The target is a SnoaL-like domain-containing protein from Alphaproteobacteria.

Target sequence: MREEAVMLSKDELIDLVEKRYFNVMDEGRLDETLECLAADCVWNIYPAGIVLKGRDDDIRAAFEDAMARYPKMWHGNFEWTVDEAAQRVAAVFDVRLTDTNGNETELSNAKLFRIEDGKFKRLDLYFSSSDSVVNAPD

Starting nanobody, numbered sequentially: EVQLVESGGGLVQTGGSLRLSCTASGSILLMDLMGWYRQVPGTQYELVAGIDARRDTDYEDSVKGRFTISRDNAKNTLYLQMNSLKPEDTGMYYCAGRDVFTKPYSWGQGTQVTVSS

The predicted pose of the binder on its target:
Amino acid sequence: MREEAVMLSKDELIDLVEKRYFNVMDEGRLDETLECLAADCVWNIYPAGIVLKGRDDDIRAAFEDAMARYPKMWHGNFEWTVDEAAQRVAAVFDVRLTDTNGNETELSNAKLFRIEDGKFKRLDLYFSSSDSVVNAPD
Amino acid sequence: EVQLVESGGGLVQTGGSLRLSCTASGSILLMDLMGWYRQVPGTQYELVAGIDARRDTDYEDSVKGRFTISRDNAKNTLYLQMNSLKPEDTGMYYCAGRDVFTKPYSWGQGTQVTVSS
Repeated sequence: MREEAVMLSKDELIDLVEKRYFNVMDEGRLDETLECLAADCVWNIYPAGIVLKGRDDDIRAAFEDAMARYPKMWHGNFEWTVDEAAQRVAAVFDVRLTDTNGNETELSNAKLFRIEDGKFKRLDLYFSSSDSVVNAPD
Repeated sequence: EVQLVESGGGLVQTGGSLRLSCTASGSILLMDLMGWYRQVPGTQYELVAGIDARRDTDYEDSVKGRFTISRDNAKNTLYLQMNSLKPEDTGMYYCAGRDVFTKPYSWGQGTQVTVSS
């Protein structure tokens, strides 16, 4: 006997990612942001190859650190690609980060969300950056 | 803002060992590059050893086989184990790290390493 997994519609998948995750994150609401994640979620960040394991472990610590470094965040101008059958969402979007000195940085990122039972099980972030080794102190 | 604090420097004789530590005021999970640099006053900074988020390492040729860089993300600490020290290893050693998003390198204040004959 097998129970059916929770399956979200296309519109529900977009709502989860845009409204319940990104918009809540931009309001600085850490605990509510993390409610979108499965407890064993893995978040990969490329090209650096950072791997964050566990909603309440690595991922929480990373969000706490990021929110402390960038007290003002904005994610918007989303372009969606959704595979409803696979429960996957890909988003291309703009990011604006404001640090504690008021300096703003703008990014264009892509993030792939793999959803199981209505929660993020895996996040793959591909961020744009003007950052390079030639910008390191010389 | 993440602050980096070095410790473990000192005076040691040729052939001796030192272990440098660099403790961050916050998480280093989002630092995609960390490293140790050294400088003799009036000279350029020299990368001694680097480690990325995958723990892949890179070493200056003169320290290969003698120095080992490592990172402990749970303790928010970067290490440099320095063995078989030589007088030319003398200098001020700085910890540096770069977060994956937008910040330039964060630098520590340095710890002095002096290797006597």

All structures here, and all judgments of whether a swap strengthens, weakens or preserves binding, are computed rather than measured.

The first variant changes the binder's Leu30 to Phe in CDR1 and Arg54 to Ser in CDR2. Leu30 packs on the target's Ala62, while Arg54 hydrogen-bonds to the backbone of target Pro47 and Ala48. After these swaps, the binder is predicted to bind much more loosely. No reliable complex emerges, and either added bulk or lost hydrogen bonds could be responsible.

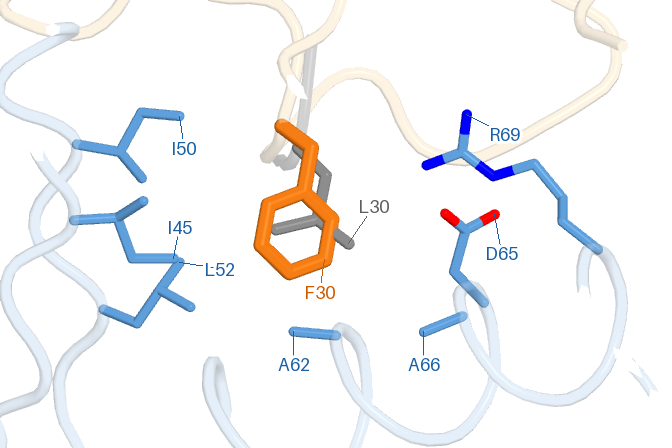
Leu30 to Phe near target Ile50, Leu52 and Ala62, with the old side chain gray, the new orange and target residues blue. The close-ups each come from a single predicted structure, whose polar contacts are dashed; the discussion ignores those that don't recur across predictions.

The next changes Leu29 to Ile in CDR1 and Asp99 to Ala in CDR3. Leu29 rests on the target's Leu52 and Asp58; Asp99 forms a salt bridge with target Arg69 and a hydrogen bond with Tyr70. This variant is predicted to bind more weakly than the starting design. Its placement is uncertain, and the two effects cannot be separated.

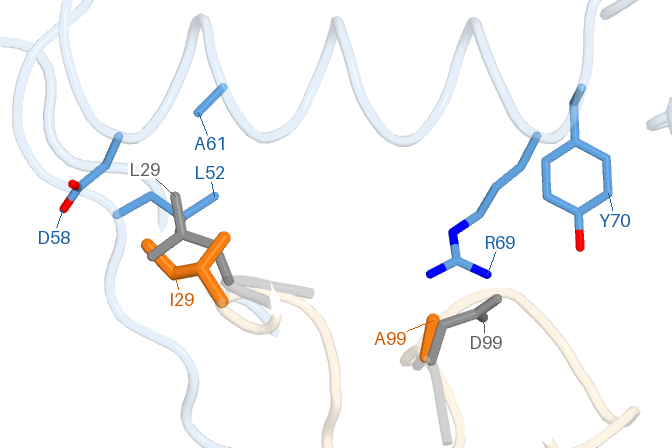
Leu29 to Ile and Asp99 to Ala, with target Leu52, Asp58, Arg69 and Tyr70.

Leu30, which lies against Ala62 on a target helix, now changes to Val alone. Judged against the starting design, the predicted hold is looser. The model finds no dependable arrangement; perhaps the shorter valine cannot reach the helix.

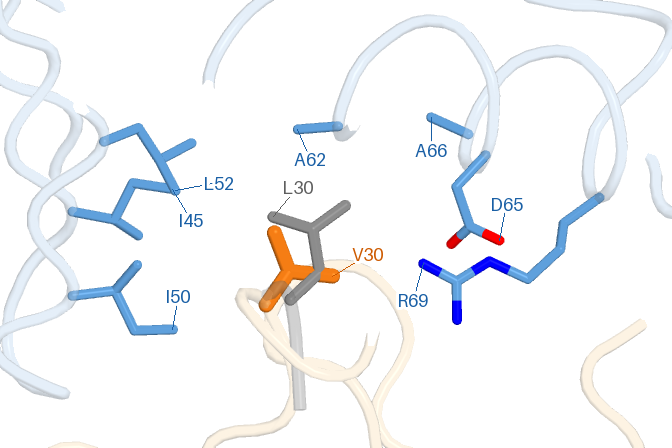
Leu30 to Val, with target Ile50, Leu52 and Ala62.

In CDR3, Arg98 and Val100 both change to Tyr. Arg98 pairs with the target's Asp131, and Val100 packs on target Ile50 and Phe127. The binder is now expected to bind far more loosely. With no trustworthy complex, charge loss and crowding both remain possible causes.

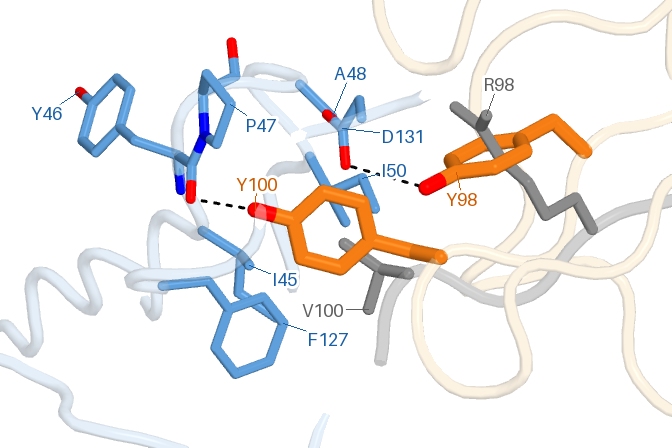
Arg98 to Tyr and Val100 to Tyr, with target Ile50, Phe127 and Asp131.

Tyr105 of CDR3, which has no steady target contact, changes to Asp. Compared with the starting design, the variant is expected to bind more weakly. It has no well-defined position on the target, and contacts do not explain the loss.

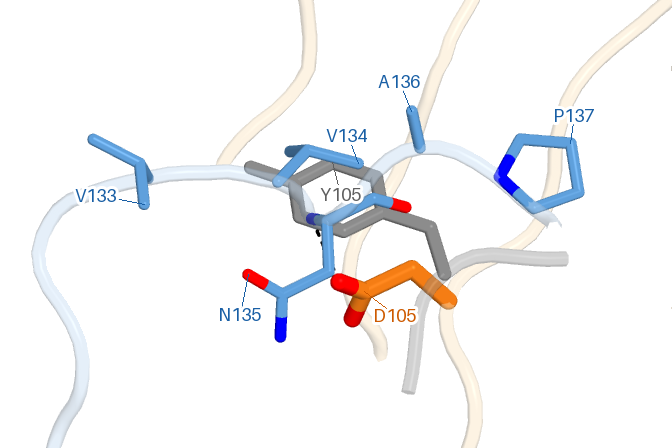
Tyr105 to Asp, with target Val133 through Pro137.

Leu29, seated on the target's Leu52 and Asp58, changes to Phe. The modelled hold is much looser. No convincing complex forms, suggesting that a rigid ring fits poorly where this target strand and helix meet.

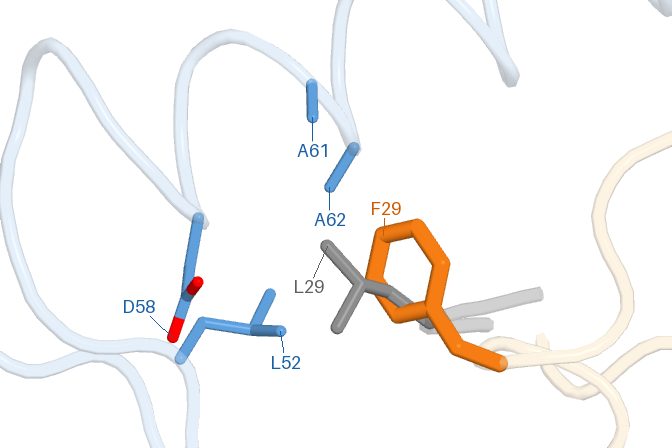
Leu29 to Phe, with target Leu52, Asp58, Ala61 and Ala62.

Leu29 to Phe is then combined with Ser27 to Gly, at a CDR1 position touching the target's Asp65. Relative to the starting design, the binder is predicted to bind far more loosely. Placement is again uncertain. Phe29 alone causes a large computed drop, so glycine's effect is unknown, except that it offers no rescue.

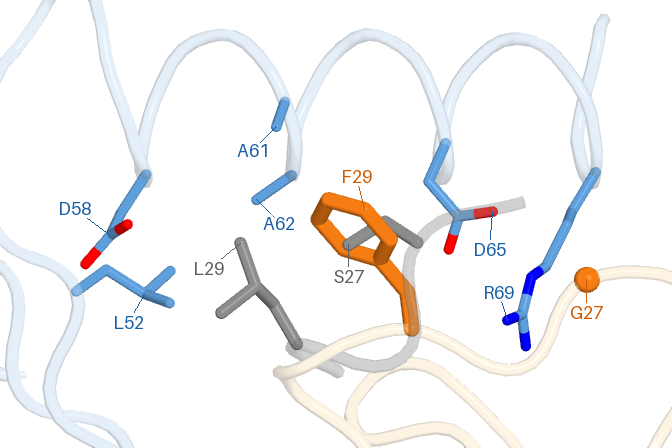
Ser27 to Gly and Leu29 to Phe, with target Leu52, Asp58 and Asp65.

Arg98, the salt-bridge partner of target Asp131, changes to Lys. This variant and the starting design are predicted to bind about equally. Lysine packs on Asp131 without the salt bridge, while the binder's Val100 loses target Ile50 and its Thr102 loses target Tyr70 and Thr105. A long, positive side chain may be enough here. The swap is not kept.

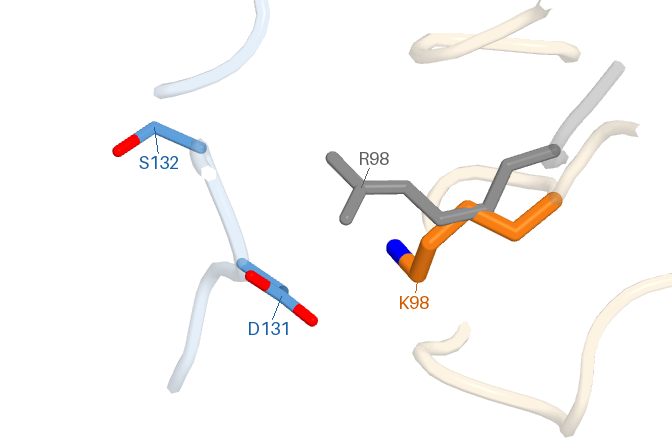
Arg98 to Lys, with target Asp131 and Ser132.

The binder's Asp99, bonded to the target's Arg69 and Tyr70, changes to Tyr. The predicted hold is firmer. Tyrosine packs on both residues, although the binder's Phe101 loses its contact with Tyr70. A broad ring lying against these large side chains may more than replace the polar bonds. This becomes the best design so far.

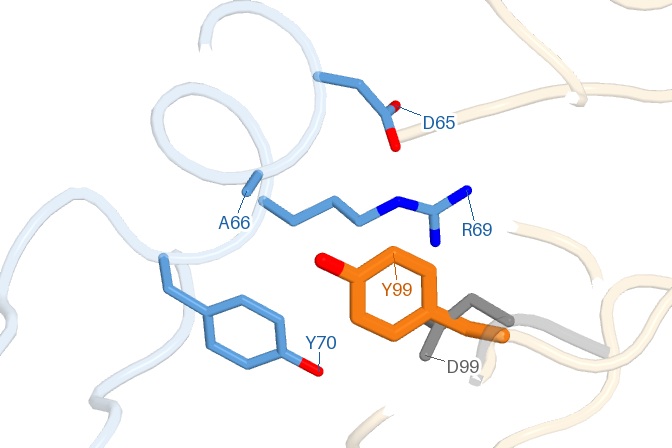
Asp99 to Tyr, with target Asp65, Arg69 and Tyr70.

With Tyr99 in place, Arg98, still paired with target Asp131, changes to Ser. The binder is then expected to bind much more loosely. Serine only grazes the target's Val133. Since lysine is tolerated, the position probably needs length, positive charge or both.

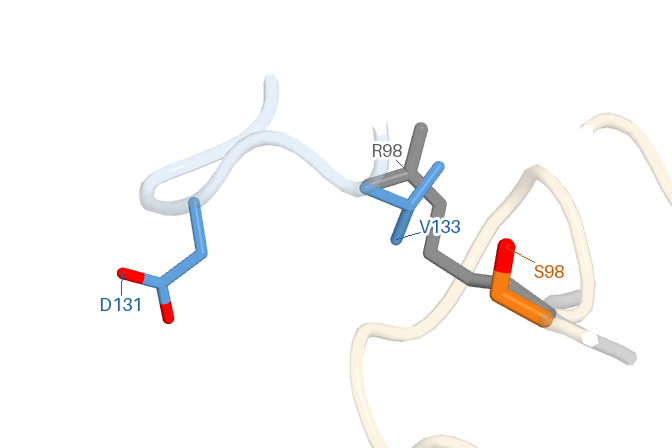
Arg98 to Ser, with target Asp131 and Val133.

Ser106 in CDR3, with no steady target contact, changes to Asp. Against the best design so far, the variant is predicted to bind more tightly. Asp106 forms a salt bridge with the target's Arg69, and the binder's Ser27 gains contact with target Ala61. The gain plausibly comes from giving Arg69 an acidic partner again. Asp106 is carried forward with Tyr99.

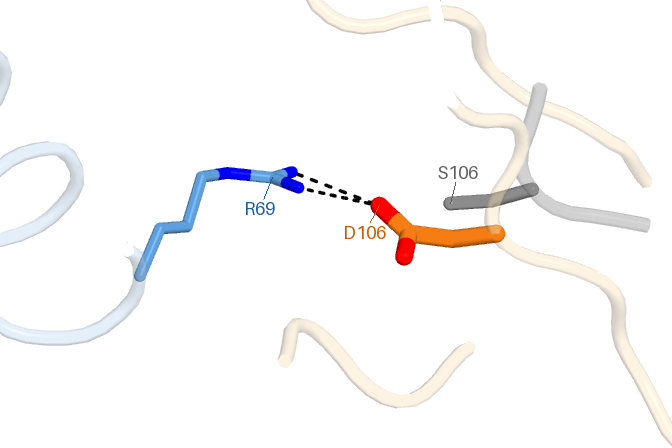
Ser106 to Asp, with target Arg69.

Lys103 in CDR3, which just brushes the target's Ser129 and Ser130, changes to Ile. Judged against the best design so far, the computed hold is far looser. Isoleucine makes no steady contact. The binder's Arg54 and Thr102 lose hydrogen bonds to target Pro47 and Tyr70, and its Phe101 leaves target Ile45. Binder Asp32 and Tyr99 gain contacts with target Ala48 and Asp65, evidently without compensating. The swap may disturb how the whole loop sits.

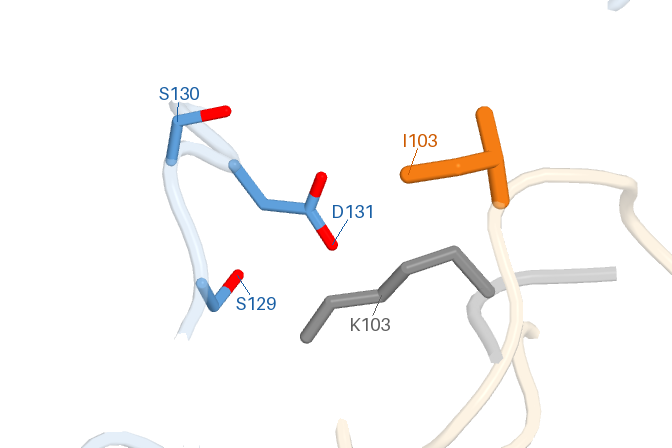
Lys103 to Ile, with target Ser129, Ser130 and Asp131.

Tyr105, which now packs on the target's Val134, changes to Met. The binder is expected to bind much as before, and the swap is not kept. Methionine has no steady target contact, so that packing seems dispensable. Given the earlier aspartate result, a large uncharged residue may be all this position needs.

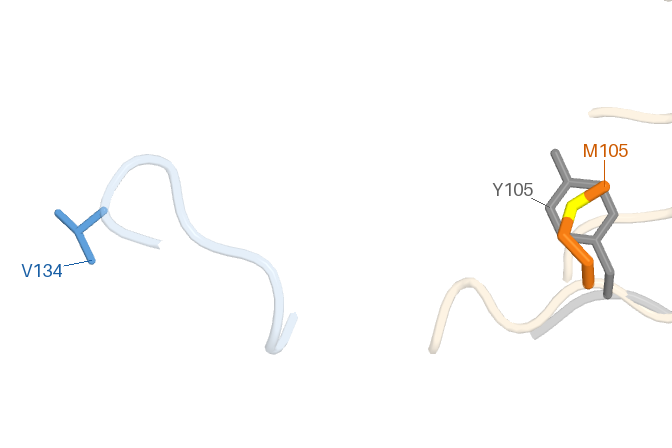
Tyr105 to Met, with target Val134.

Two CDR3 swaps come together: Tyr99 to Asp and Pro104 to Asp. Tyr99 packs on the target's Arg69 and Tyr70, and Pro104 lightly touches Tyr70. Against the best design so far, the variant is predicted to bind more tightly. The binder's Asp99 hydrogen-bonds to Tyr70 but lies near target Asp65, and Asp104 lies near the target's own Asp99. Binder Phe101 gains target Leu107, while Leu30 loses target Ile50 and Thr102 loses its hydrogen bond to Tyr70. With like charges so close, the contacts do not readily explain the gain, and neither swap can be credited alone. Both are carried forward.

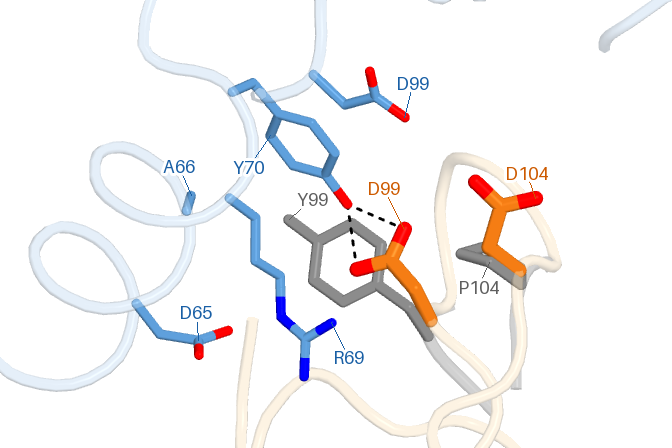
Tyr99 to Asp and Pro104 to Asp, with target Asp65, Arg69, Tyr70 and Asp99.

Ser27, now resting on the target's Ala61, changes to Thr. The predicted hold is neither firmer nor looser. Threonine touches both Ala61 and Asp65 on the target helix, but the extra methyl group apparently adds little. Serine stays.

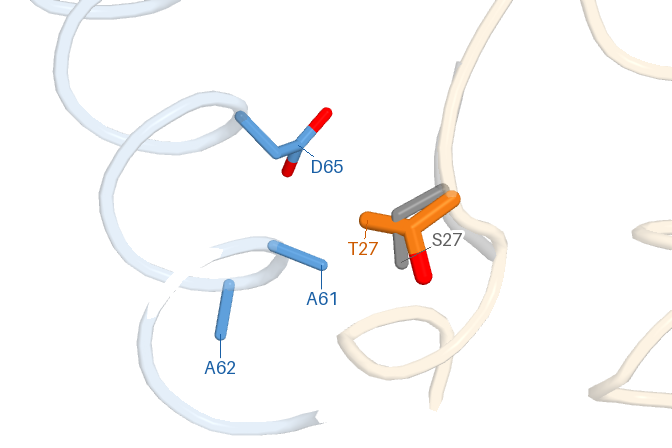
Ser27 to Thr, with target Ala61, Ala62 and Asp65.

Ser27 to Arg is paired with Val100 to Thr. Serine touches target Ala61, and valine packs on target Ile50 and Phe127. After these swaps, the binder is predicted to bind more loosely. Arg27 keeps Ala61, while Thr100 keeps Ile50 but loses Phe127. Elsewhere, binder Asp32 gains target Ala48, and binder Asp99 no longer crowds target Asp65. A hydroxyl may suit the hydrophobic patch poorly, though Arg27 could also contribute. Neither swap is kept.

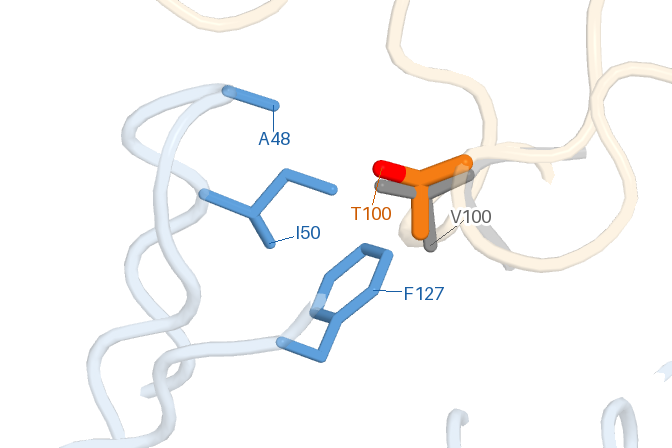
Val100 to Thr, with target Ala48, Ile50 and Phe127.

The best design overall differs from the start by Pro104 to Asp and Ser106 to Asp, with position 99 back at Asp. Its interface is modelled with confidence, and it is predicted to bind far better than the starting nanobody.

Final sequence: EVQLVESGGGLVQTGGSLRLSCTASGSILLMDLMGWYRQVPGTQYELVAGIDARRDTDYEDSVKGRFTISRDNAKNTLYLQMNSLKPEDTGMYYCAGRDVFTKDYDWGQGTQVTVSS

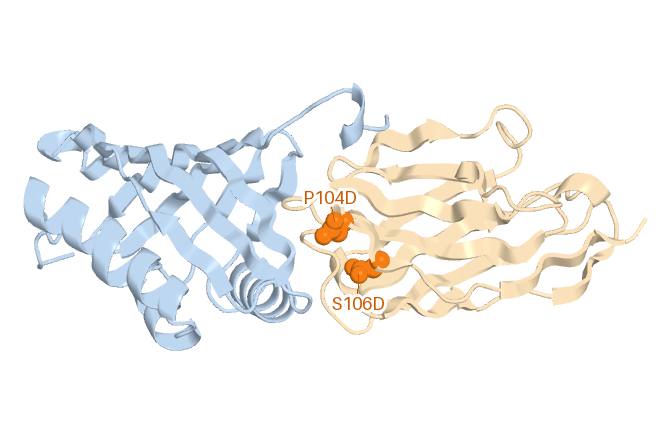
The final complex, with the target pale blue, the binder pale orange and side chains that differ from the start as orange spheres.

Against this target, the predictions favor hydrophobic packing on the strands and an acidic partner for the helix. The binder's Val100 covers target Ile50 and Phe127, and its Phe101 lies against target Ile45, Leu97, Leu107, Leu125 and Phe127. In CDR1, leucines suit positions 29 and 30, with Ser or Thr at 27. In CDR2, Arg54 holds the backbone of target Pro47.

In CDR3, the predictions favor Asp106 opposite target Arg69 and a long, positive residue at 98, although Arg98 shows no steady contact in the final model. Position 99 reaches target Tyr70 as either Tyr or Asp, with Asp appearing in the best design alongside Asp104. The swaps to avoid are Phe at 29, Val at 30, Ser at 98, Ile at 103 and Asp at 105. Replacements of Arg54 and Val100 also call for caution, though they are tested only in combination.